# Antibody substitutions at the surface of a RelE/ParE family toxin

This site mixed hydrophobic side chains with charged ones across adjoining helices and strands. The chemical problem was to cover its nonpolar surface without leaving the neighbouring charges buried and unpaired. The target was a type II toxin-antitoxin system RelE/ParE family toxin from Cytophagales, possibly a single domain of it, and the binder was an antibody Fv.

Target sequence: MIVARVIWTEEAFVDLECIHEFIAQHSPKNAHQIIQNILSRTHQLEEFPQSGAIEQTLVKRNQEYRYLVEGNYKIIYSYHAQIQTVYIKVIFDTRSDPEELLKVT

Starting Fv: VH: EVQLVESGGGLVQPGGSLRLSCAASGFKFRRYSAHWVRQAPGKGLEWVASIFSLVDDKYYADSVKGRFTISADTSKNTAYLQMNSLRAEDTAVYYCARPLHMEIPGADLAYWGQGTLVTVSS VL: DIQMTQSPSSLSASVGDRVTITCRASQSDSNWLAWYQQKPGKAPKLLIYSASTLLSGVPSRFSGSRSGTDFTLTISSLQPEDFATYYCQQRLDPYTNITTFGQGTKVEIK

A model of the two together, with the target as the first chain:
């Protein structure tokens, strides 16, 4: 049963584009596959919007943030139950500095 | 300001072809899906096709599968609808539309062009 | 074959009337329903998305609601500019991005 919509913020879509462009320099086929895997992973949030783990680096915010993991990437999102909507906020490379997540707004 | 401008409509005989264009400004088609919706004279709205350019995913209504091809050229910020094997029932105003949000897939069509008329007549 | 059943197909009403338009989905598994207004010779205008969320700038006399497979657009007090045709739209399968429109409801001045 689908209970939520999944909407991408501009910052998250820019992250997705950057991932595609970086990987496509070496393998356009691999870039396409990784993007498809990320998109497929986010579809679970339509049925299970609270299935992601709580993002501990952001617990002091007014908004609860959760994440999914796909390959080397964390997909940071928030769920707004009153409007049954998930917002994809950033896609974070897990090999990067975790303090970069503090820029999520 | 978000704008969508359709062009390429006209009069064509059954079995003929036309290519519709949808030129966009104020946003990038790389980031938003493009949609074609048609309306026959005096009739309701009918979704025709959609494209999500980042992954080149394309979707078609059953009534046009195999005859119509949607595409986008993100360098020109333009979407296209190639219509082949046209039939009288394809006669309609064709609208290009963009969703409100970057949703994959997105369907809440907040921005529409003015439409371009396609008439398929002997 | 996925269909939206929109009713009524037309109605006549006076300024100030409460108007209700219903869309029934053949399969109801999401809140992905939008309402559009269209005036003759113009492109459709999005009014409501996610069944009940008003687009910014849409007058508050418009509201949307859901009960099971029935989705309702209500105009609480009809205004002269509200005489138009209204369409619902639902996405039935989010993985195939298939969408469909209802057949429309023409709201005419009595």

Every structure, and every gain, loss or lack of change described here, was a computational estimate rather than a measurement. Each variant was built on and compared with the template, the best design up to that point. Numbering ran sequentially along each chain, without an antibody numbering scheme.

## 1. Heavy-chain P105Y, light-chain D29F/W32H

Heavy-chain P105Y with light-chain D29F/W32H was predicted to strengthen binding. In CDR-H3, Tyr105 lay against the target's His43, which proline had only grazed. In CDR-L1, His32 kept tryptophan's contact with target Arg5 and added a hydrogen bond to the Val3 backbone, while Phe29, like the aspartate before it, only brushed the target's N-terminus.

Elsewhere, heavy-chain Arg30 lost its salt bridge to target Glu21, and CDR-H2 lost some hydrophobic contact. The new aromatic packing and hydrogen bond may have outweighed this, though no substitution was isolated. The variant became the template.

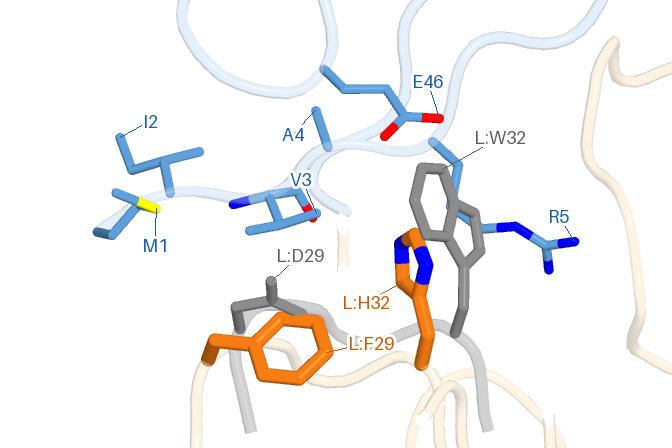
Light-chain W32H and D29F near target Met1, Ile2, Val3 and Arg5, with old side chains in gray, new ones in orange and target residues in blue. Here and below, any dashes link polar atoms that lie close in one sampled model; some don't hold up in repeat predictions, and the text doesn't count them.

## 2. Heavy-chain L54F/E103D/D108N

With heavy-chain L54F/E103D/D108N, the modelled interface deteriorated sharply, and the template was kept. No reliable complex emerged, so the new contacts were unknown. Leu54 in CDR-H2 had touched the target's Phe13 and Leu39, while Glu103 and Asp108 in CDR-H3 had both formed salt bridges to target Arg5. Shortening one acid and neutralizing the other could have undermined that pairing.

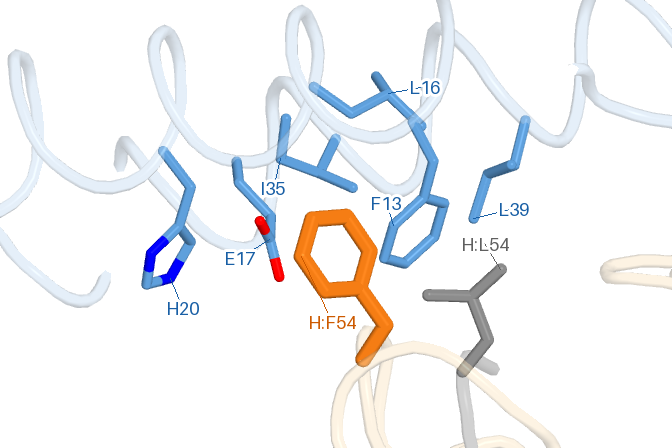
Heavy-chain L54F near target Phe13, Leu16, Ile35 and Leu39.

## 3. Heavy-chain L54F/M102W/E103D

Heavy-chain L54F/M102W/E103D was expected to be a much weaker binder and was dropped. Its placement on the target was uncertain. In the template, Met102 had made a backbone-to-backbone hydrogen bond with target Trp8 and nestled against Trp8, Glu10 and Phe13. A rigid indole might not have fitted where flexible methionine did, but the two substitutions shared with variant 2 were also possible causes.

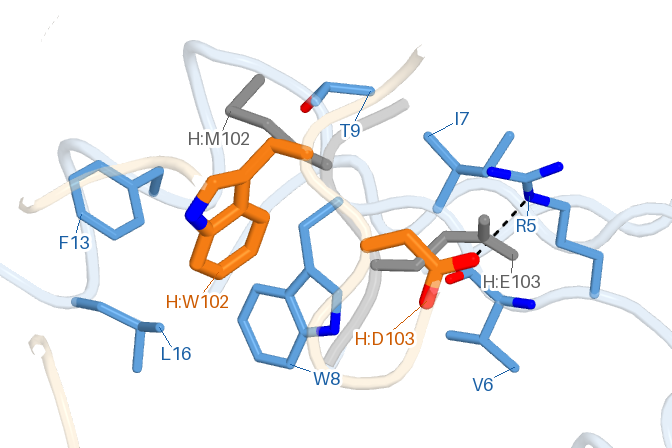
Heavy-chain M102W and E103D beside target Arg5, Ile7, Trp8 and Phe13.

## 4. Light-chain S50L

Light-chain S50L alone was predicted to weaken binding greatly, leaving the template in place. Ser50 in CDR-L2 had hydrogen-bonded to the target's Arg5. Leucine could not supply that bond and brought nonpolar bulk next to a charged group. This was a plausible explanation, though there was no dependable structure to confirm it.

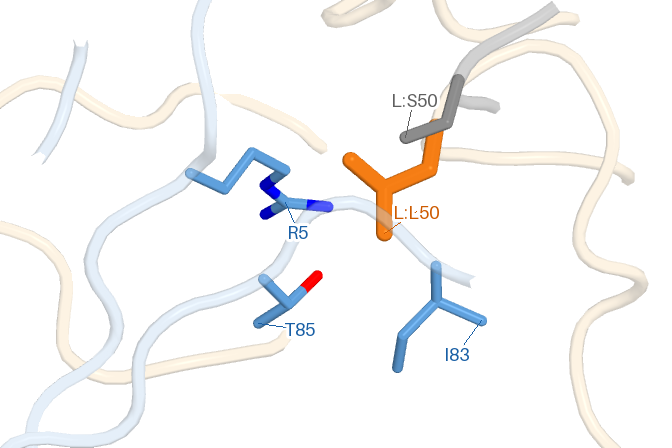
Light-chain S50L near target Arg5, Ile83 and Thr85.

## 5. Heavy-chain V55S/H101Y/M102L

The modelled interaction got far weaker with heavy-chain V55S/H101Y/M102L, which was set aside. Val55 had touched target Leu39, His101 had rested on target Ile7, and Met102 had lain along target Trp8. Serine offered less hydrophobic surface, tyrosine needed more room, and leucine introduced branching. Without a credible complex, their effects could not be separated.

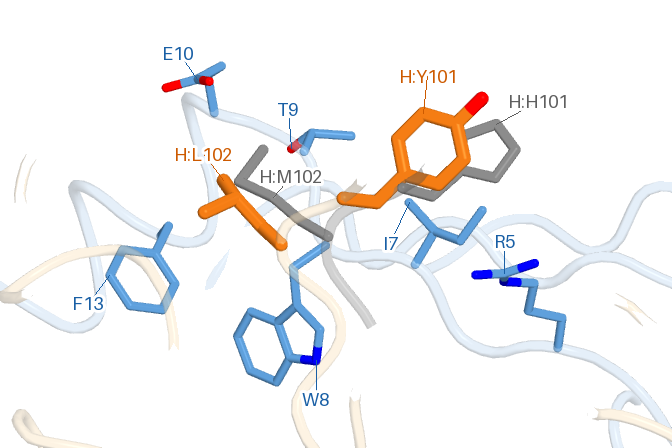
Heavy-chain M102L and H101Y beside target Ile7, Trp8, Glu10 and Phe13.

## 6. Heavy-chain Y105W/D108M, light-chain S50V

Combining heavy-chain Y105W/D108M with light-chain S50V was predicted to weaken binding severely, and nothing was carried forward. The binding mode was unresolved. Two polar partners of target Arg5, Asp108 and Ser50, had become nonpolar, which echoed variant 4. The effect of a larger ring beside target His43 remained unknown.

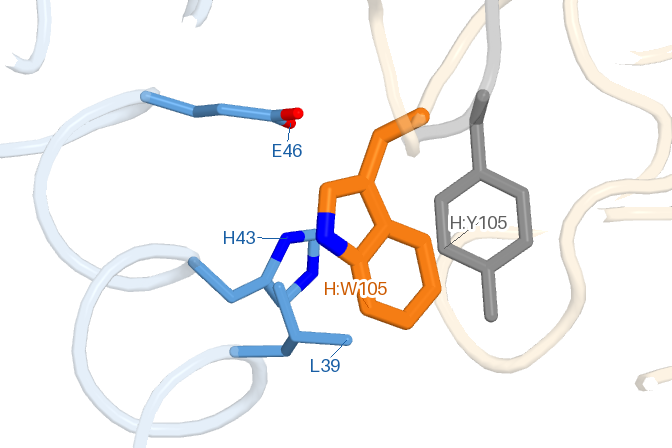
Heavy-chain Y105W near target Leu39, His43 and Glu46.

## 7. Light-chain S30R

Light-chain S30R made the modelled interface deteriorate markedly, so the template stood. Ser30 in CDR-L1 had sat against the target's Val3. Although target Glu46 and Glu47 were nearby, the arginine variant gave no trustworthy complex. A long, charged side chain may have been hard to accommodate where the loop approached the target closely.

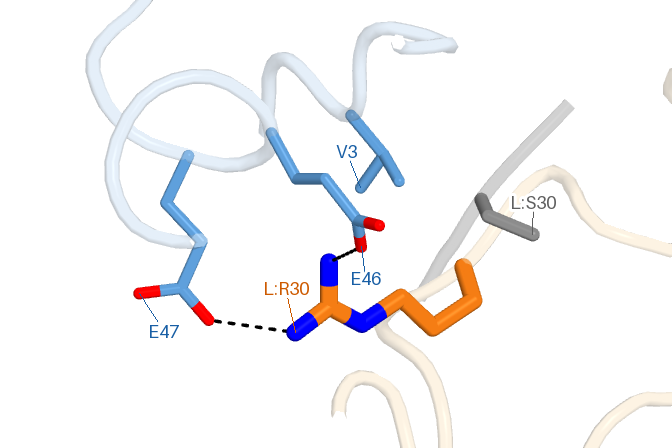
Light-chain S30R near target Val3, Glu46 and Glu47.

## 8. Heavy-chain F29L/H101F/D108E

Heavy-chain F29L/H101F/D108E was expected to be a stronger binder. Phe101 kept histidine's contact with target Ile7 and also reached Arg5, whose flat, cationic guanidinium group is a suitable partner for an aromatic ring. Glu108 preserved the salt bridge to Arg5 with a longer side chain. Position 29 in CDR-H1 had no persistent target contact before or after.

In CDR-H2, Phe52 gained contact with target Phe13, and Leu54 with target Leu16 and Ile35. The benefit could have come from either region, and all three substitutions entered the template.

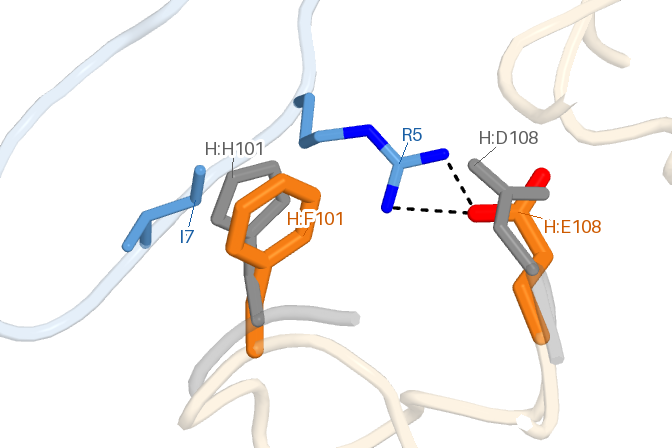
Heavy-chain H101F and D108E beside target Arg5 and Ile7.

## 9. Heavy-chain F101G, light-chain H32F/Y95N

The modelled interaction got weaker with heavy-chain F101G plus light-chain H32F/Y95N, and the variant was discarded. Light-chain Phe32 spread beyond target Arg5 to Val3, Ala4 and Glu46. However, Gly101 gave up the contacts with target Arg5 and Ile7, and Asn95 in CDR-L3 lost the contact with target His43. Light-chain Pro94 also lost its backbone hydrogen bond to His43. Broader coverage at position 32 apparently did not make up for these losses.

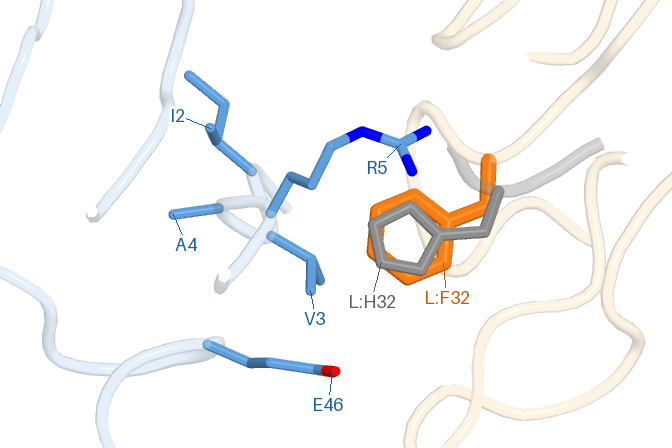
Light-chain H32F near target Val3, Ala4, Arg5 and Glu46.

## 10. Heavy-chain I104P, light-chain F29I/L92N

Heavy-chain I104P with light-chain F29I/L92N was predicted to weaken binding and was not kept. Pro104 retained isoleucine's contacts with target Trp8 and Leu39 and added Phe13, but neighbouring Met102 no longer packed against Trp8. Light-chain Ile29 lost the backbone hydrogen bond that Phe29 had made with target Ile2 in this template, while position 92 still made no lasting contact. Because the lost bond involved the main chain, a shift in loop shape was a possible cause.

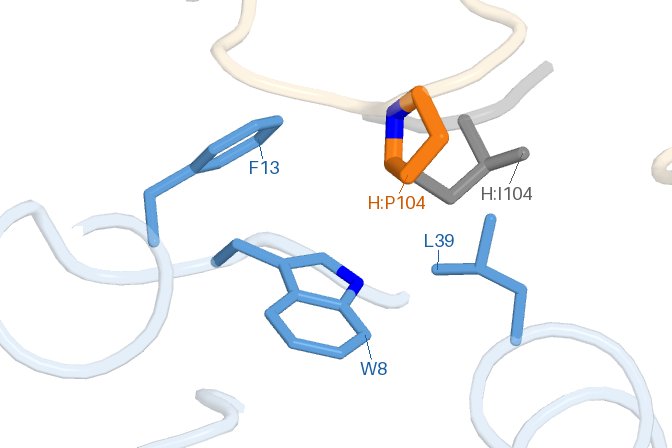
Heavy-chain I104P among target Trp8, Phe13 and Leu39.

## 11. Heavy-chain F101I/Y105N, light-chain Y95L

Heavy-chain F101I/Y105N together with light-chain Y95L was expected to be a far weaker binder, and the template was retained. The variant could not be placed reliably. It removed the aromatic ring over target Arg5 and Ile7 as well as both tyrosines against target His43, so a cumulative loss of flat packing surface was a reasonable inference.

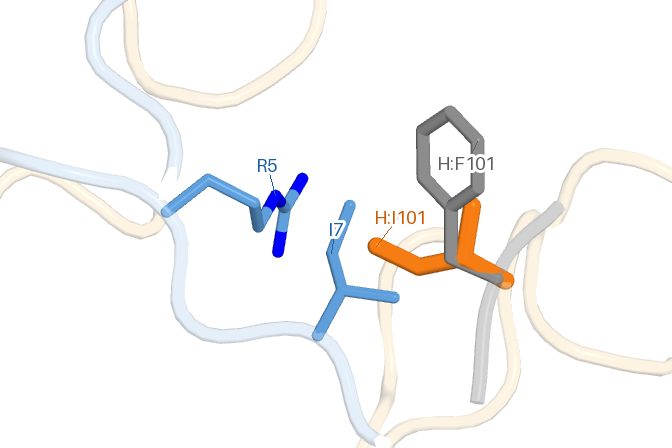
Heavy-chain F101I beside target Arg5 and Ile7.

## 12. Light-chain Y95L

With light-chain Y95L alone, the modelled interface deteriorated, and tyrosine was kept. Leucine still touched the target's His43, and the only contact lost was between heavy-chain Leu54 and target Ile35. The contacts thus explained little, although an aromatic ring may have fitted the imidazole better. The milder decline suggested that the heavy-chain substitutions had contributed in variant 11.

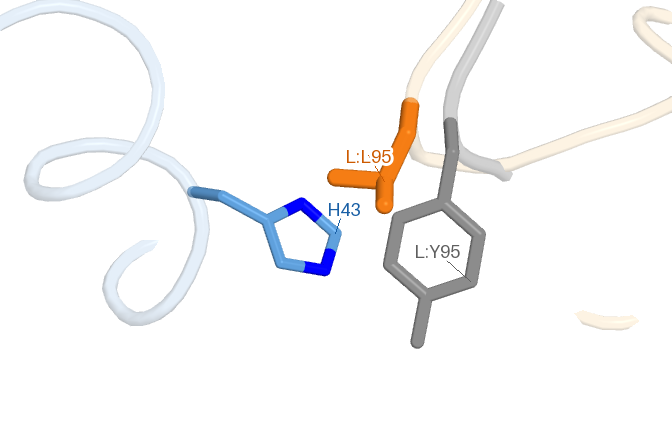
Light-chain Y95L beside target His43.

## 13. Heavy-chain L54F

On its own, heavy-chain L54F was predicted to strengthen binding, and it joined the template. Phe54 preserved leucine's contacts with the target's Phe13, Leu16, His20 and Ile35 and extended to Glu17. The larger ring probably filled this mostly hydrophobic patch between helices more completely.

The same substitution had been present in variants 2 and 3. That shifted suspicion toward its companions there, including the shared E103D, although the template had also changed since then.

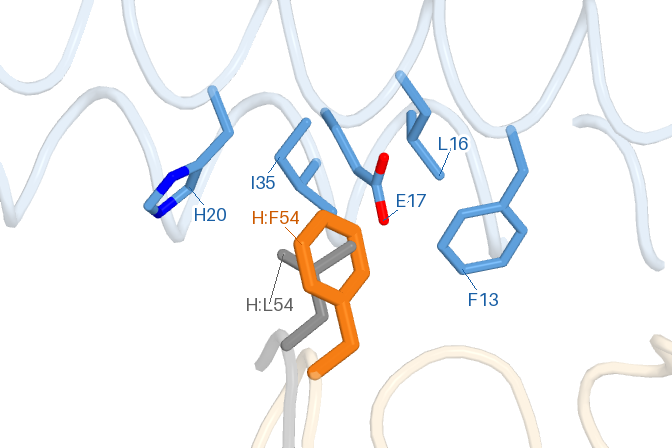
Heavy-chain L54F among target Phe13, Leu16, Glu17, His20 and Ile35.

## 14. Heavy-chain A110E

Heavy-chain A110E left the modelled interaction essentially unchanged and was not adopted. Neither alanine nor glutamate at this CDR-H3 position made a sustained contact with the target, so the added charge apparently had nothing there to pair with.

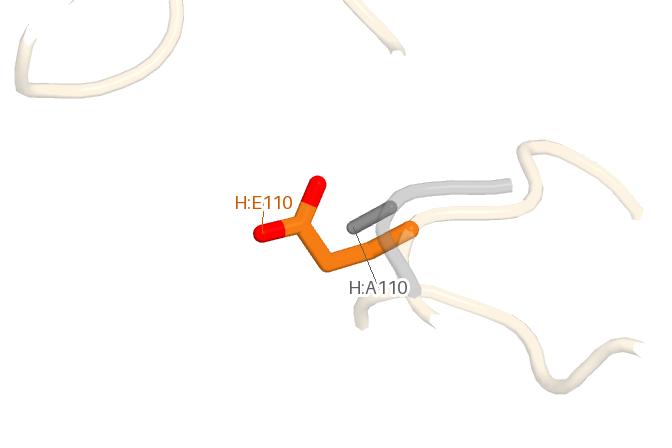
Heavy-chain A110E, with no target residue close enough to be drawn.

## 15. Heavy-chain F101G/Y105H, light-chain Y95S

The modelled interaction got weaker with heavy-chain F101G/Y105H plus light-chain Y95S, so the template stayed. Gly101 lost target Ile7 and only skimmed Arg5. His105 made glancing contact with target His43 and Glu46, although Ser95 still touched His43. In the light chain, the hydrogen bonds from Phe29 to target Ile2 and from Ser50 to target Arg5 also disappeared. Shrinking these aromatic residues together seemed to loosen the interface beyond the substituted sites.

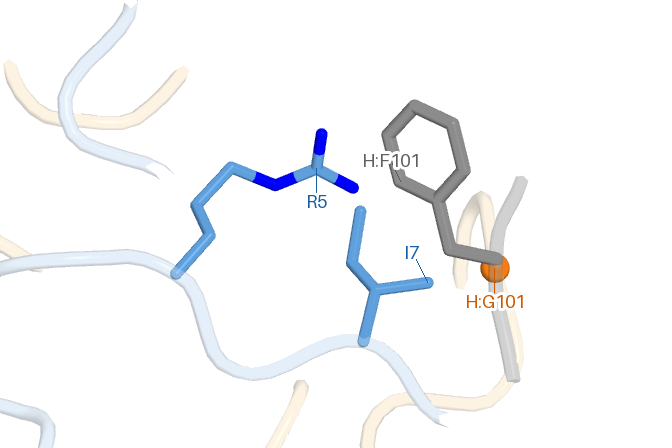
Heavy-chain F101G near target Arg5 and Ile7.

## 16. Heavy-chain R31A

Heavy-chain R31A was predicted to leave binding about the same, and the template kept its arginine. Ala31 in CDR-H1 still touched target Phe13 but lost the salt bridges to Glu10 and Glu17, and heavy-chain Phe52 slipped off Phe13. Heavy-chain Lys28 formed a new salt bridge to Glu17, which may have compensated. Exposed ion pairs can also contribute little, because water competes for both partners.

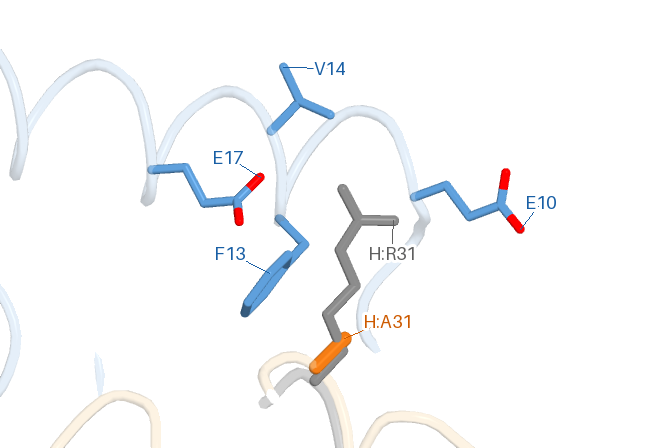
Heavy-chain R31A near target Glu10, Phe13 and Glu17.

## 17. Heavy-chain R31T, light-chain F29R/R91K

Heavy-chain R31T with light-chain F29R/R91K was expected to be a weaker binder and was not taken forward. Like alanine, Thr31 kept only the contact with target Phe13. Light-chain Arg29 lost both the packing and the backbone hydrogen bond with target Ile2, and Lys91 in CDR-L3 did not maintain arginine's salt bridge to target Glu46. Given the neutral result for R31A, the light-chain substitutions were the likelier cause.

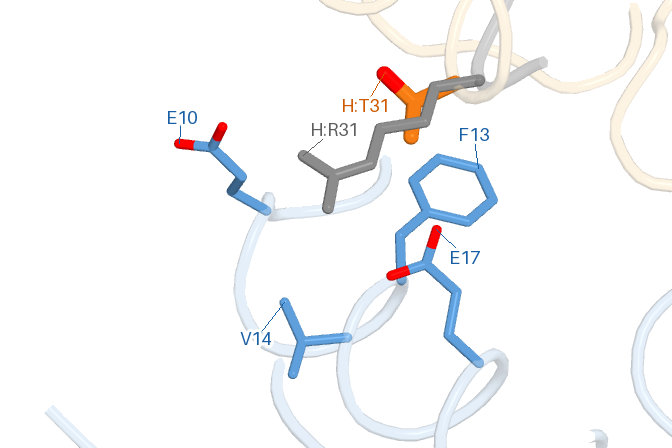
Heavy-chain R31T near target Glu10, Phe13 and Glu17.

## The final design

The best design was variant 13, which carried heavy-chain F29L/L54F/H101F/P105Y/D108E and light-chain D29F/W32H. Its interface was modelled with confidence, and it was predicted to bind far more strongly than the starting Fv.

Final Fv: VH: EVQLVESGGGLVQPGGSLRLSCAASGFKLRRYSAHWVRQAPGKGLEWVASIFSFVDDKYYADSVKGRFTISADTSKNTAYLQMNSLRAEDTAVYYCARPLFMEIYGAELAYWGQGTLVTVSS VL: DIQMTQSPSSLSASVGDRVTITCRASQSFSNHLAWYQQKPGKAPKLLIYSASTLLSGVPSRFSGSRSGTDFTLTISSLQPEDFATYYCQQRLDPYTNITTFGQGTKVEIK

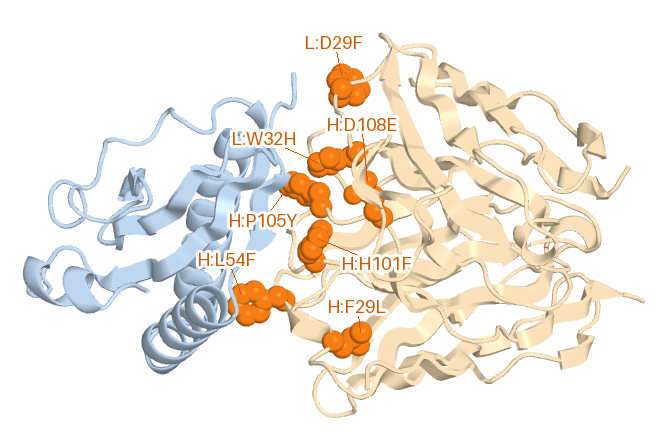
The whole final complex, with the target in pale blue, the binder in pale orange and side chains that differ from the start as orange spheres.

## What the predictions favored at this site

Around the target's Arg5, the predictions favored acids at heavy-chain 103 and 108, a small hydrogen-bonding serine at light-chain 50, and phenylalanine at heavy-chain 101, which also covered Ile7. The helical patch around target Phe13, Leu16 and Ile35 suited phenylalanine at heavy-chain 54. Nearby, heavy-chain Met102 lay along target Trp8, and heavy-chain Val55 and Ile104 covered target Leu39.

Target His43 was best served by tyrosines at heavy-chain 105 and light-chain 95, with light-chain Arg91 pairing with target Glu46. At the target's N-terminal segment, the best design used light-chain Phe29, Ser30 and His32. Heavy-chain 31 and 110 were more tolerant.

The clearest things to avoid, each tested alone, were leucine at light-chain 50 or 95 and arginine at light-chain 30. Variants that shortened heavy-chain Glu103, neutralized heavy-chain 108, replaced heavy-chain Met102 or removed the ring at heavy-chain 101 were also predicted to bind more weakly, though those changes were only ever tested alongside others.